Mutating a nanobody against sulfoacetaldehyde reductase

The starting design is a 112-residue nanobody that sits across a helix and several neighboring loops of its target, a bacterial NADPH-dependent sulfoacetaldehyde reductase. All structures and outcomes here are computed predictions, not measurements.

Target sequence: MNKPLVVITGASSGIGEAVARAMSQLGHPLLLLARRVERLEALDLPDALCRRVDVTDRDTLKLALEEAESRYGDTDCLINNAGLMQLGRADEQDPAEWDAMVDVNIKGVLNGIYAVARQMKARKGGTIINISSVAGIKGFPNHMAYCGTKFAVHGLSETLREELADDSVRVVTIAPGAVETELLSHTTSSEIKDGYEQWKDGMGGVITAEDIARCISFVYQQPQNVCIRELVVTATRQTA

Starting nanobody: EVQLVESGGGLVQAGGSLRLSCVASGIDIEDEAIAWYRQPPGNERDWVATIYKGKPTYADSVKGRFTVSRDNAKNTLYLQMNSLEPEDTATYYCWDLFDEIWGQGTLVTVSS

Computed backbone of the complex, before any changes:
């Protein structure tokens, strides 16, 4: 029996790459979306369609899903993973960084939902997994706009889950703590980067992208009538 | 492969003007958030100006003296620097926010 299509945004590195590998190992055909399609193709996964997609471009995202669905069937799982973390003090940070985080972290998730929600509702099935953060649960210094966007992801996820529950569509929020990825590389302040690295070192290490991918795989593999609504995942020593 | 190449730096007297260029390849700058940063000798890089979706933003220290613009046909970002002061002496870099790519930098020296 062929496994159904899984779609992953931001799939070229970090959590997205780890999830792509995990879902491929489970036998799912994939649509992998990222700004740098070359990195997606380098993953060399079987039954994977790789497309250059900016998640802020609603039409391009929708077209990519339609192409994958014509090849692999209906999207059964969408993983809204594309994200941008640019840290800075509110009184010093470039406002263009705020605009970019809103566009990617909030609008990118909304565009993914738009691409699948009507189809999932109509067929009474499917799963939407939104990657948020511990920063969507509490605030941190230097995280003002980033936290705002992740709080928004929690809020929109909860409302969507309630609206789609009667249609047997699952909506899941994954809230990772610190993960060993290149997400911090978008931050340009060396002082803020150094402080963040010191915080990670003080915990004796962080969780991996593979740790999160295992959690996502577990969540998705539950029977359709079982929805793990929210999963908060941190290193044991991370107090926040 | 995304690359940013700065040019146009040099020596200029205080009060003068200079125009820097940042030529991009591997991306369309129209779709990007591209910024200018500068690094004074022995100091950290400081944000100067950004253009995102056609909307420029400026650091307070350069507002009114510097103008960021772009030419999408040439895939080039410009920084027009007027009324230069010795404090503007730095290596100037362009930065692509989404792809996390720095250029190699171009040196600007403002003499009194």
């Amino acid at each position: 029996m062929n496994k159904p299509l899984v779609v992953i945004t931001g799939a070229s590195s970090g959590i997205g790459e780890a999830v792509a590998r995990a879902m491929s190992q489970l036998g799912h055909p994939l649509l992998l979306l990222a700004r740098r399609v070359e990195r997606l193709e380098a993953l060399d996964l079987p039954d994977a369609l790789c497309r250059r997609v900016d998640v802020t471009d609603r039409d391009t995202l929708k077209l990519a899903l339609e192409e994958a669905e014509s090849r692999y069937g209906d999207t059964d799982c969408l993983i809204n993973n594309a994200g941008l973390m640019q840290l800075g003090r509110a009184d010093e940070q470039d406002p263009a960084e705020w605009d970019a985080m809103v566009d990617v972290n909030i609008k990118g998730v909304l565009n993914g939902i738009y691409a699948v929600a009507r189809q999932m509702k109509a067929r009474k099935g499917g799963t939407i997994i939104n990657i948020s953060s511990v920063a969507g649960i509490k605030g941190f210094p230097n995280h003002m706009a980033y936290c705002g966007t992740k709080f928004a992801v929690h809020g929109l996820s909860e409302t969507l889950r309630e609206e789609l529950a009667d249609d047997s569509v699952r909506v899941v929020t994954i809230a990772p703590g610190a993960v060993e990825t290149e997400l911090l590389s978008h931050t340009t302040s060396s002082e803020i980067k150094d402080g963040y690295e010191q915080w990670k070192d003080g915990m004796g290490g962080v969780i991996t992208a593979e740790d999160i991918a295992r959690c996502i795989s577990f969540v998705y593999q539950q029977p359709q009538n079982v929805c793990i609504r929210e999963l908060v995942v941190t290193a044991t020593r991370q107090t926040a | 492969e995304v690359q940013l190449v700065e040019s146009g730096g040099g020596l200029v007297q205080a009060g003068g003007s200079l125009r820097l260029s940042c030529v991009a390849s591997g991306i369309d700058i129209e779709d990007e958030a591209i910024a200018w940063y500068r690094q004074p000798p022995g100091n950290e890089r400081d944000w100067v100006a950004t253009i995102y979706k056609g909307k420029p933003t400026y650091a307070d220290s350069v507002k009114g003296r510097f103008t960021v613009s772009r030419d999408n046909a040439k895939n080039t970002l410009y920084l027009q620097m007027n009324s230069l002061e010795p404090e503007d002496t730095a290596t100037y870099y362009c930065w692509d926010l989404f792809d996390e790519i720095w250029g190699q930098g171009t040196l600007v020296t403002v003499s009194s």

Numbering is sequential along each chain, without an antibody scheme. The binder's CDR2 meets the helix, where Y52 hydrogen-bonds to target D103 and K53 forms a salt bridge with it. In CDR3, L97 and F98 rest against target L84 and A100, while E100 hydrogen-bonds to target S185 and H186. Binder E32 and D99 pair with target R35 and R36, respectively, and framework aromatics touch target D94 and T188. This design is the first incumbent, the best so far, from which each mutant is made and against which it is judged.

Applied to this binder, Y52F/L97S is predicted to be highly detrimental to binding. The mutant cannot be placed reliably, so any explanation rests on the old contacts. Phenylalanine lacks the hydroxyl that bonds to target D103, and serine is probably too small to fill leucine's place against target L84, Q86, E97 and A100.

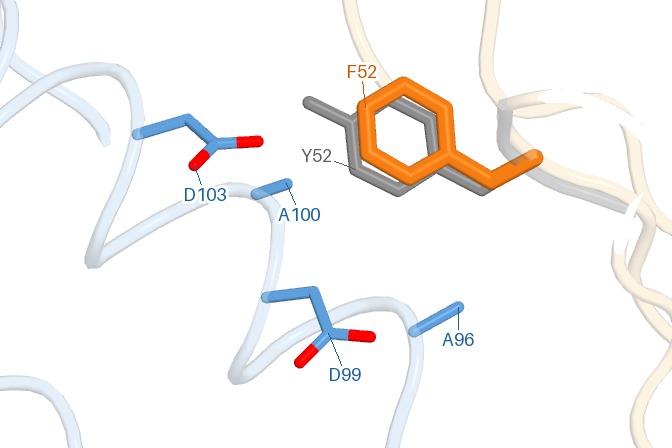
Y52F laid onto the incumbent's pose, with the old side chain gray, the new one orange, and target A96, D99, A100 and D103 blue. Throughout, dashed lines are the polar contacts of just the one model drawn; the description keeps to bonds found in a majority of the models.

With E32I/Y52D/E100G, the modelled hold on the target is far looser, and no dependable complex emerges. Isoleucine cannot keep the salt bridge to target R35, aspartate would face the like charge of target D103, and glycine offers target S185 and H186 no side chain. Any of these could contribute.

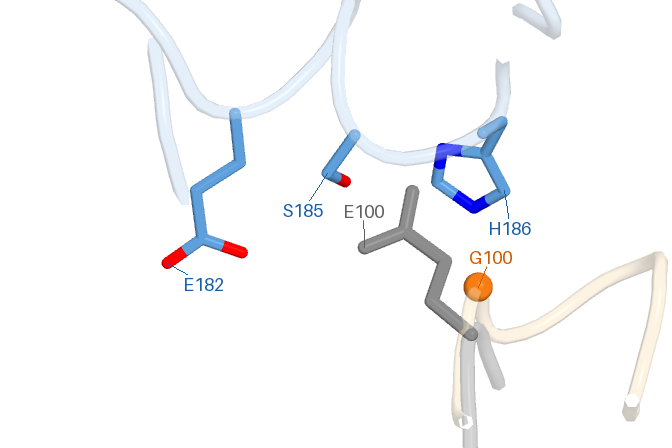
E100G beside target E182, S185 and H186.

For Y52W/K53P/L97Q, the computed call on binding is strongly unfavorable. The binder's placement is again uncertain. Proline gives up the charge that pairs with target D103 and may distort CDR2, tryptophan may crowd the helix, and glutamine puts a polar group where leucine packed.

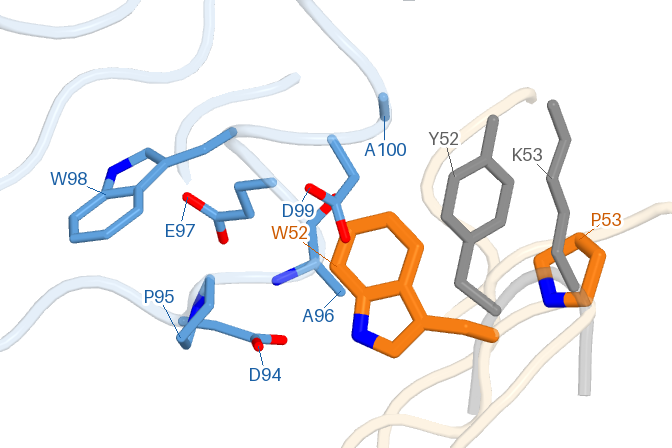
Y52W/K53P laid onto the incumbent's pose, along target D94 through A100.

D99E/E100R is predicted to benefit binding, and this mutant becomes the incumbent. Binder E99 keeps the salt bridge to target R36. Whereas binder E100 lay near the like charge of target E182, arginine forms a salt bridge with it and still bonds to target S185 and H186. The charge reversal plausibly helps, despite the nearby target R39. The backbone of binder D31 also gains a hydrogen bond to target R35.

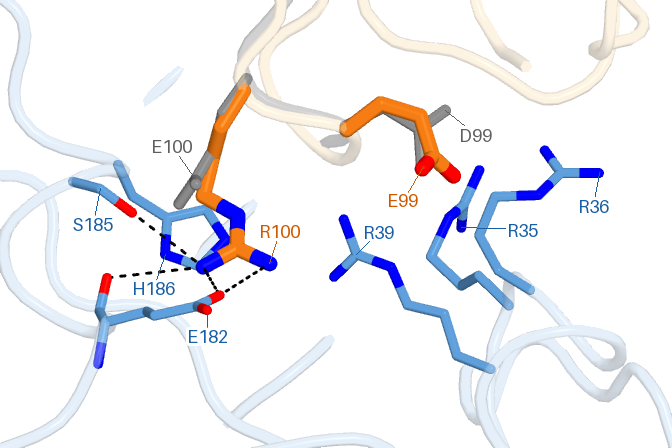
D99E/E100R among target R35, R36, R39, E182, S185 and H186.

With D28A/I34L/T57Y, the predicted hold is tighter, and all three mutations are carried forward. Threonine's hydrogen bond to target D94 gives way to a tyrosine that lies against target P95, A96 and D99 and hydrogen-bonds to that aspartate. Binder positions 28 and 34 make no lasting contact, so Y57 is the likeliest contributor, though it is not isolated. In this incumbent, binder R100 lies against target L183 and H186 and bonds to the backbone of target M85 and L183.

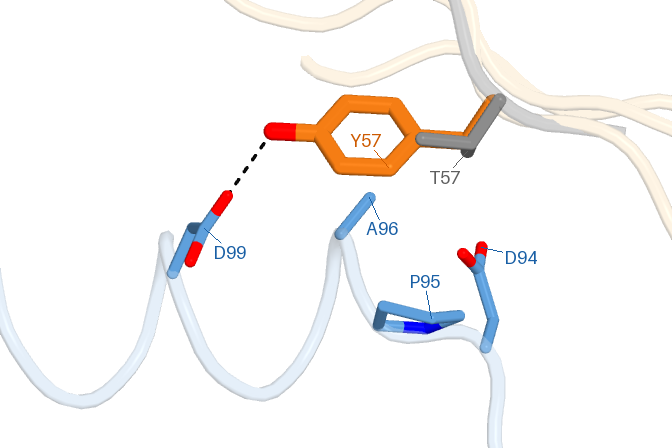
T57Y beside target D94, P95, A96 and D99.

The computed verdict on E32I/R100K is strongly unfavorable. Isoleucine only grazes target R35, where glutamate made a salt bridge. Lysine rests against target S185 and H186 without arginine's backbone bonds, which suggests that positive charge may not substitute for the guanidinium group's several hydrogen-bond donors.

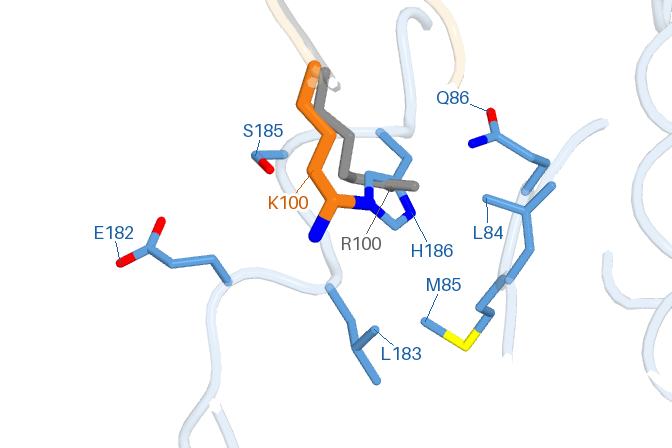
R100K near target M85, L183, S185 and H186.

Applied to the incumbent, Y57Q/L97S/R100K is expected to harm binding severely. No reliable arrangement is found. The mutations remove the ring lying on target P95 and A96, the leucine against target L84, and the arginine bonded to the target backbone, probably weakening several parts of the interface together.

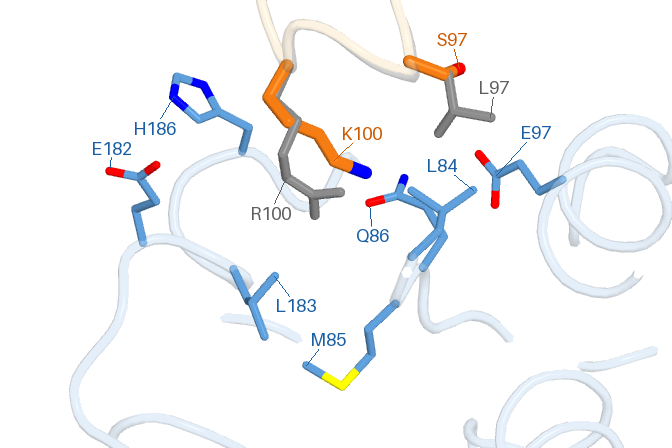
L97S/R100K laid onto the incumbent's pose, near target L84, Q86, E97, L183 and H186.

E32D/Y52R/I101V makes the modelled hold looser. Aspartate retains the salt bridge to target R35, and binder position 101 has no steady contact before or after. Arginine pairs with target D103 but loses tyrosine's packing against target D99, while binder F98 loses touch with target A100. The lost packing may outweigh the new salt bridges, including one between binder R100 and target E182.

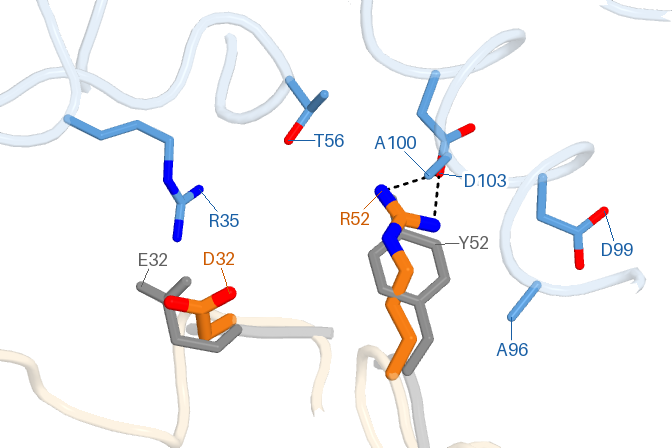
E32D/Y52R near target R35, D99, A100 and D103.

For R100E alone, the predicted effect on binding is unfavorable. Glutamate bonds to target S185 and H186, but gives up the backbone bonds to target M85 and L183 and returns a negative charge to the vicinity of target E182. This single mutation isolates a preference for arginine, probably reflecting both charge and hydrogen bonding.

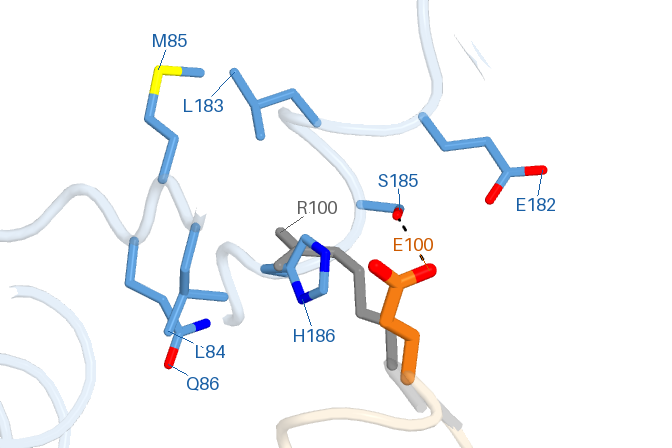
R100E near target M85, E182, L183, S185 and H186.

E99T/R100Y is predicted to be highly detrimental to binding. Threonine loses the salt bridge and packing with target R36. Tyrosine leaves arginine's partners and hydrogen-bonds to target K121 instead, suggesting that CDR3 is no longer anchored as before.

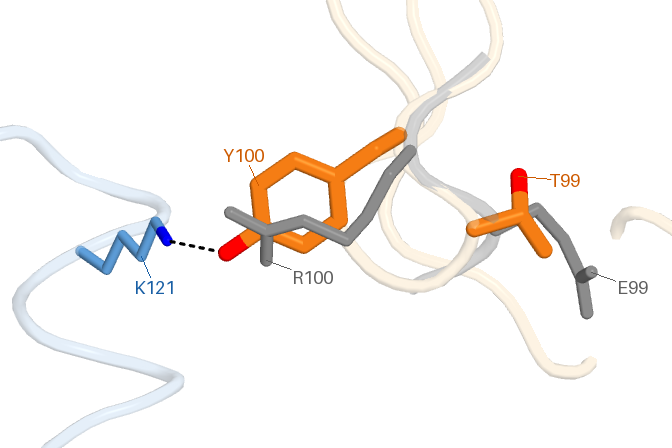
E99T/R100Y with target K121, the incumbent laid onto the mutant's pose.

With Y52I/Y57K/E99Q, the expected hold is far looser, and the binder has no convincing position on the target. Both tyrosines that bond to the helix's aspartates are gone, and neutral glutamine cannot form a salt bridge with target R36. Their separate costs cannot be told apart.

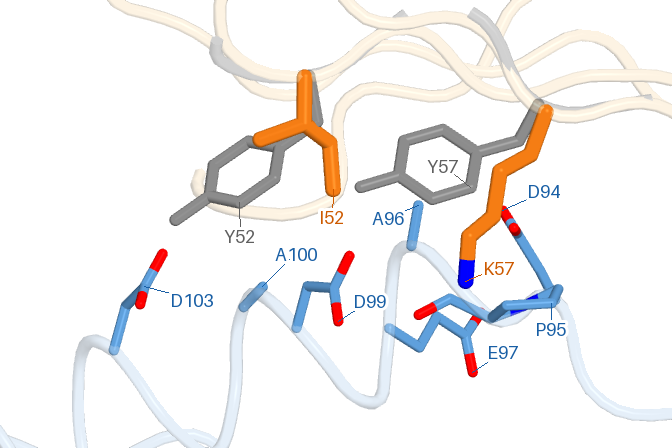
Y52I/Y57K laid onto the incumbent's pose, near target P95, A96, D99, A100 and D103.

The computed call on L34I/E99D/R100E, which restores three starting residues, is unfavorable. Binder position 34 remains out of contact, and the shorter aspartate keeps the salt bridge to target R36 but not the packing. Glutamate again sits near target E182. Since R100E alone gives a comparable setback, it may account for this one.

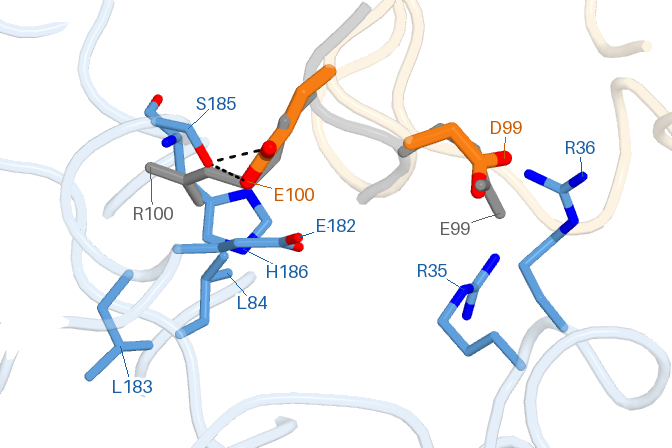
E99D/R100E near target R36, E182, S185 and H186.

Y57W by itself is predicted to be highly detrimental to binding. Tryptophan covers the same target residues, P95, A96 and D99, but loses the hydrogen bond to the aspartate. Elsewhere, binder D31 loses its bond to target R35, while binder E99 gains a salt bridge there. Aromatic packing appears insufficient: tyrosine's hydroxyl, its smaller ring, or both seem to matter.

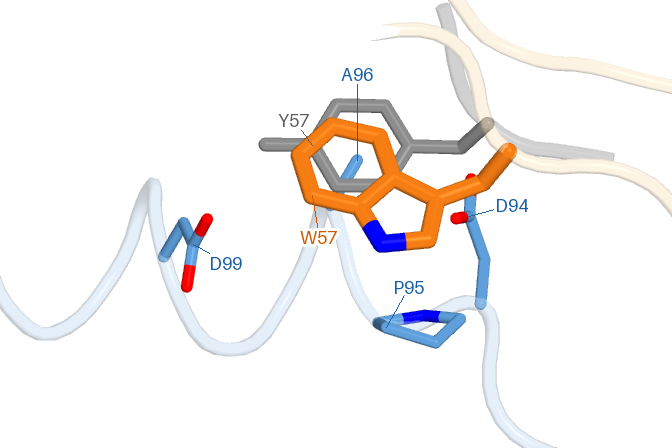
Y57W beside target D94, P95, A96 and D99.

Y52F/W95L/F98W leaves the modelled hold far looser, and the binder adopts a different pose. F52 lies against target R118, Q119 and A122, away from D103. W98 trades target R35, L84 and A100 for R118 and K121, and L95 keeps none of tryptophan's contact with target H186 and T188. The new contacts probably reflect loss of the original fit.

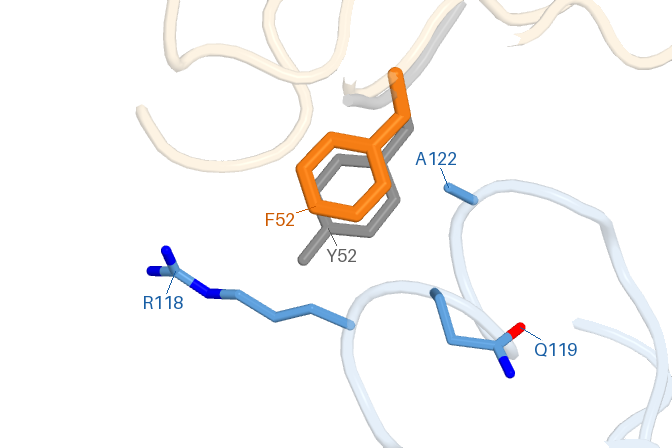
Y52F with target R118, Q119 and A122, the incumbent laid onto the mutant's pose.

For D31E/Y52R/E99R, the binding prediction is strongly unfavorable, with no trustworthy structure of the complex. Arginine at binder position 99 would turn attraction to target R36 into repulsion, and Y52R removes a ring from the target helix. Binder D31 bonds to target R35 through its backbone, so the contacts say little about D31E.

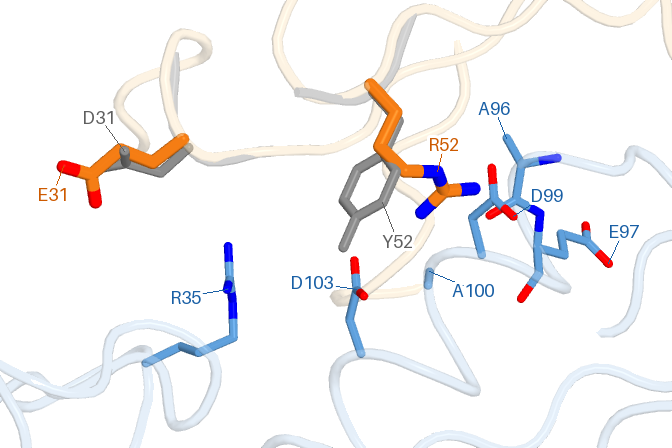
D31E/Y52R laid onto the incumbent's pose, near target R35, D99, A100 and D103.

Applied to the incumbent, A33S is predicted to benefit binding, and it is kept. Alanine makes no lasting contact, serine only brushes target A96, and binder R100 loses its packing against target L183. These contacts do not explain the gain.

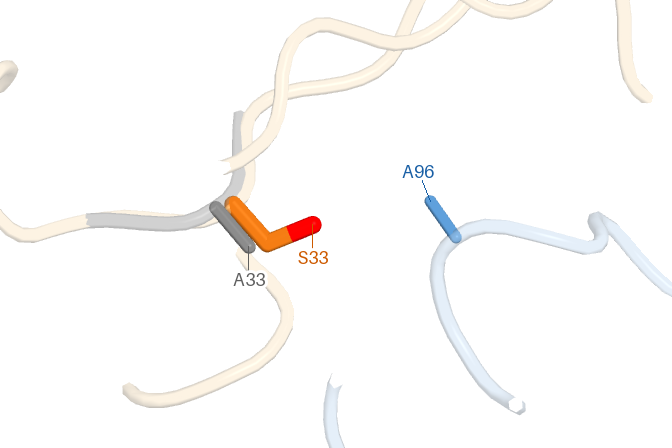
A33S beside target A96.

The best design overall therefore carries D28A/A33S/I34L/T57Y/D99E/E100R. Its interface is modelled with confidence, and it is predicted to bind far better than the start.

Final nanobody: EVQLVESGGGLVQAGGSLRLSCVASGIAIEDESLAWYRQPPGNERDWVATIYKGKPYYADSVKGRFTVSRDNAKNTLYLQMNSLEPEDTATYYCWDLFERIWGQGTLVTVSS

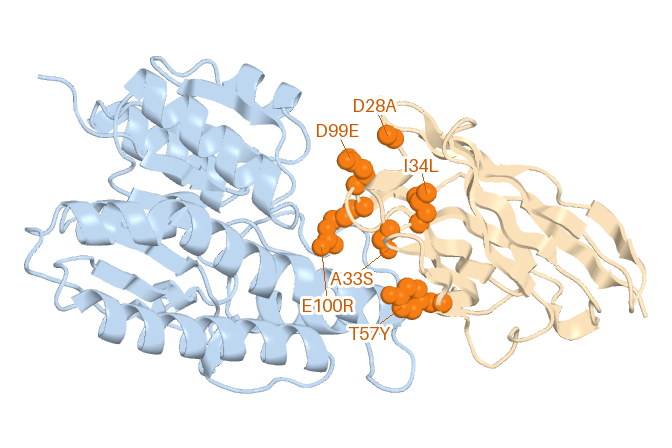
The final complex, with the target pale blue, the binder pale orange, and side chains that differ from the start as orange spheres.

Against this target, the predictions favor tyrosines at binder positions 52 and 57, whose rings lie on the helix and whose hydroxyls reach target D103 and D99. They favor arginine at binder position 100, where it can bond to the backbone of target M85 and L183, and serine over alanine at position 33. Single mutations support the choices at 57, 100 and 33; the rest are inferred from contacts and combined mutations.

Around these positions, the favored binder matches charges, with acidic residues at 32 and 99 facing target R35 and R36, and lysine at 53 facing target D103. It keeps hydrophobic bulk at W95, L97 and F98, supported by framework Y37, W47 and W102. The predictions argue against glutamate at binder position 100 and tryptophan at 57, and, less directly, against replacing Y52, making position 97 small or polar, or removing the negative charge at 32 or 99.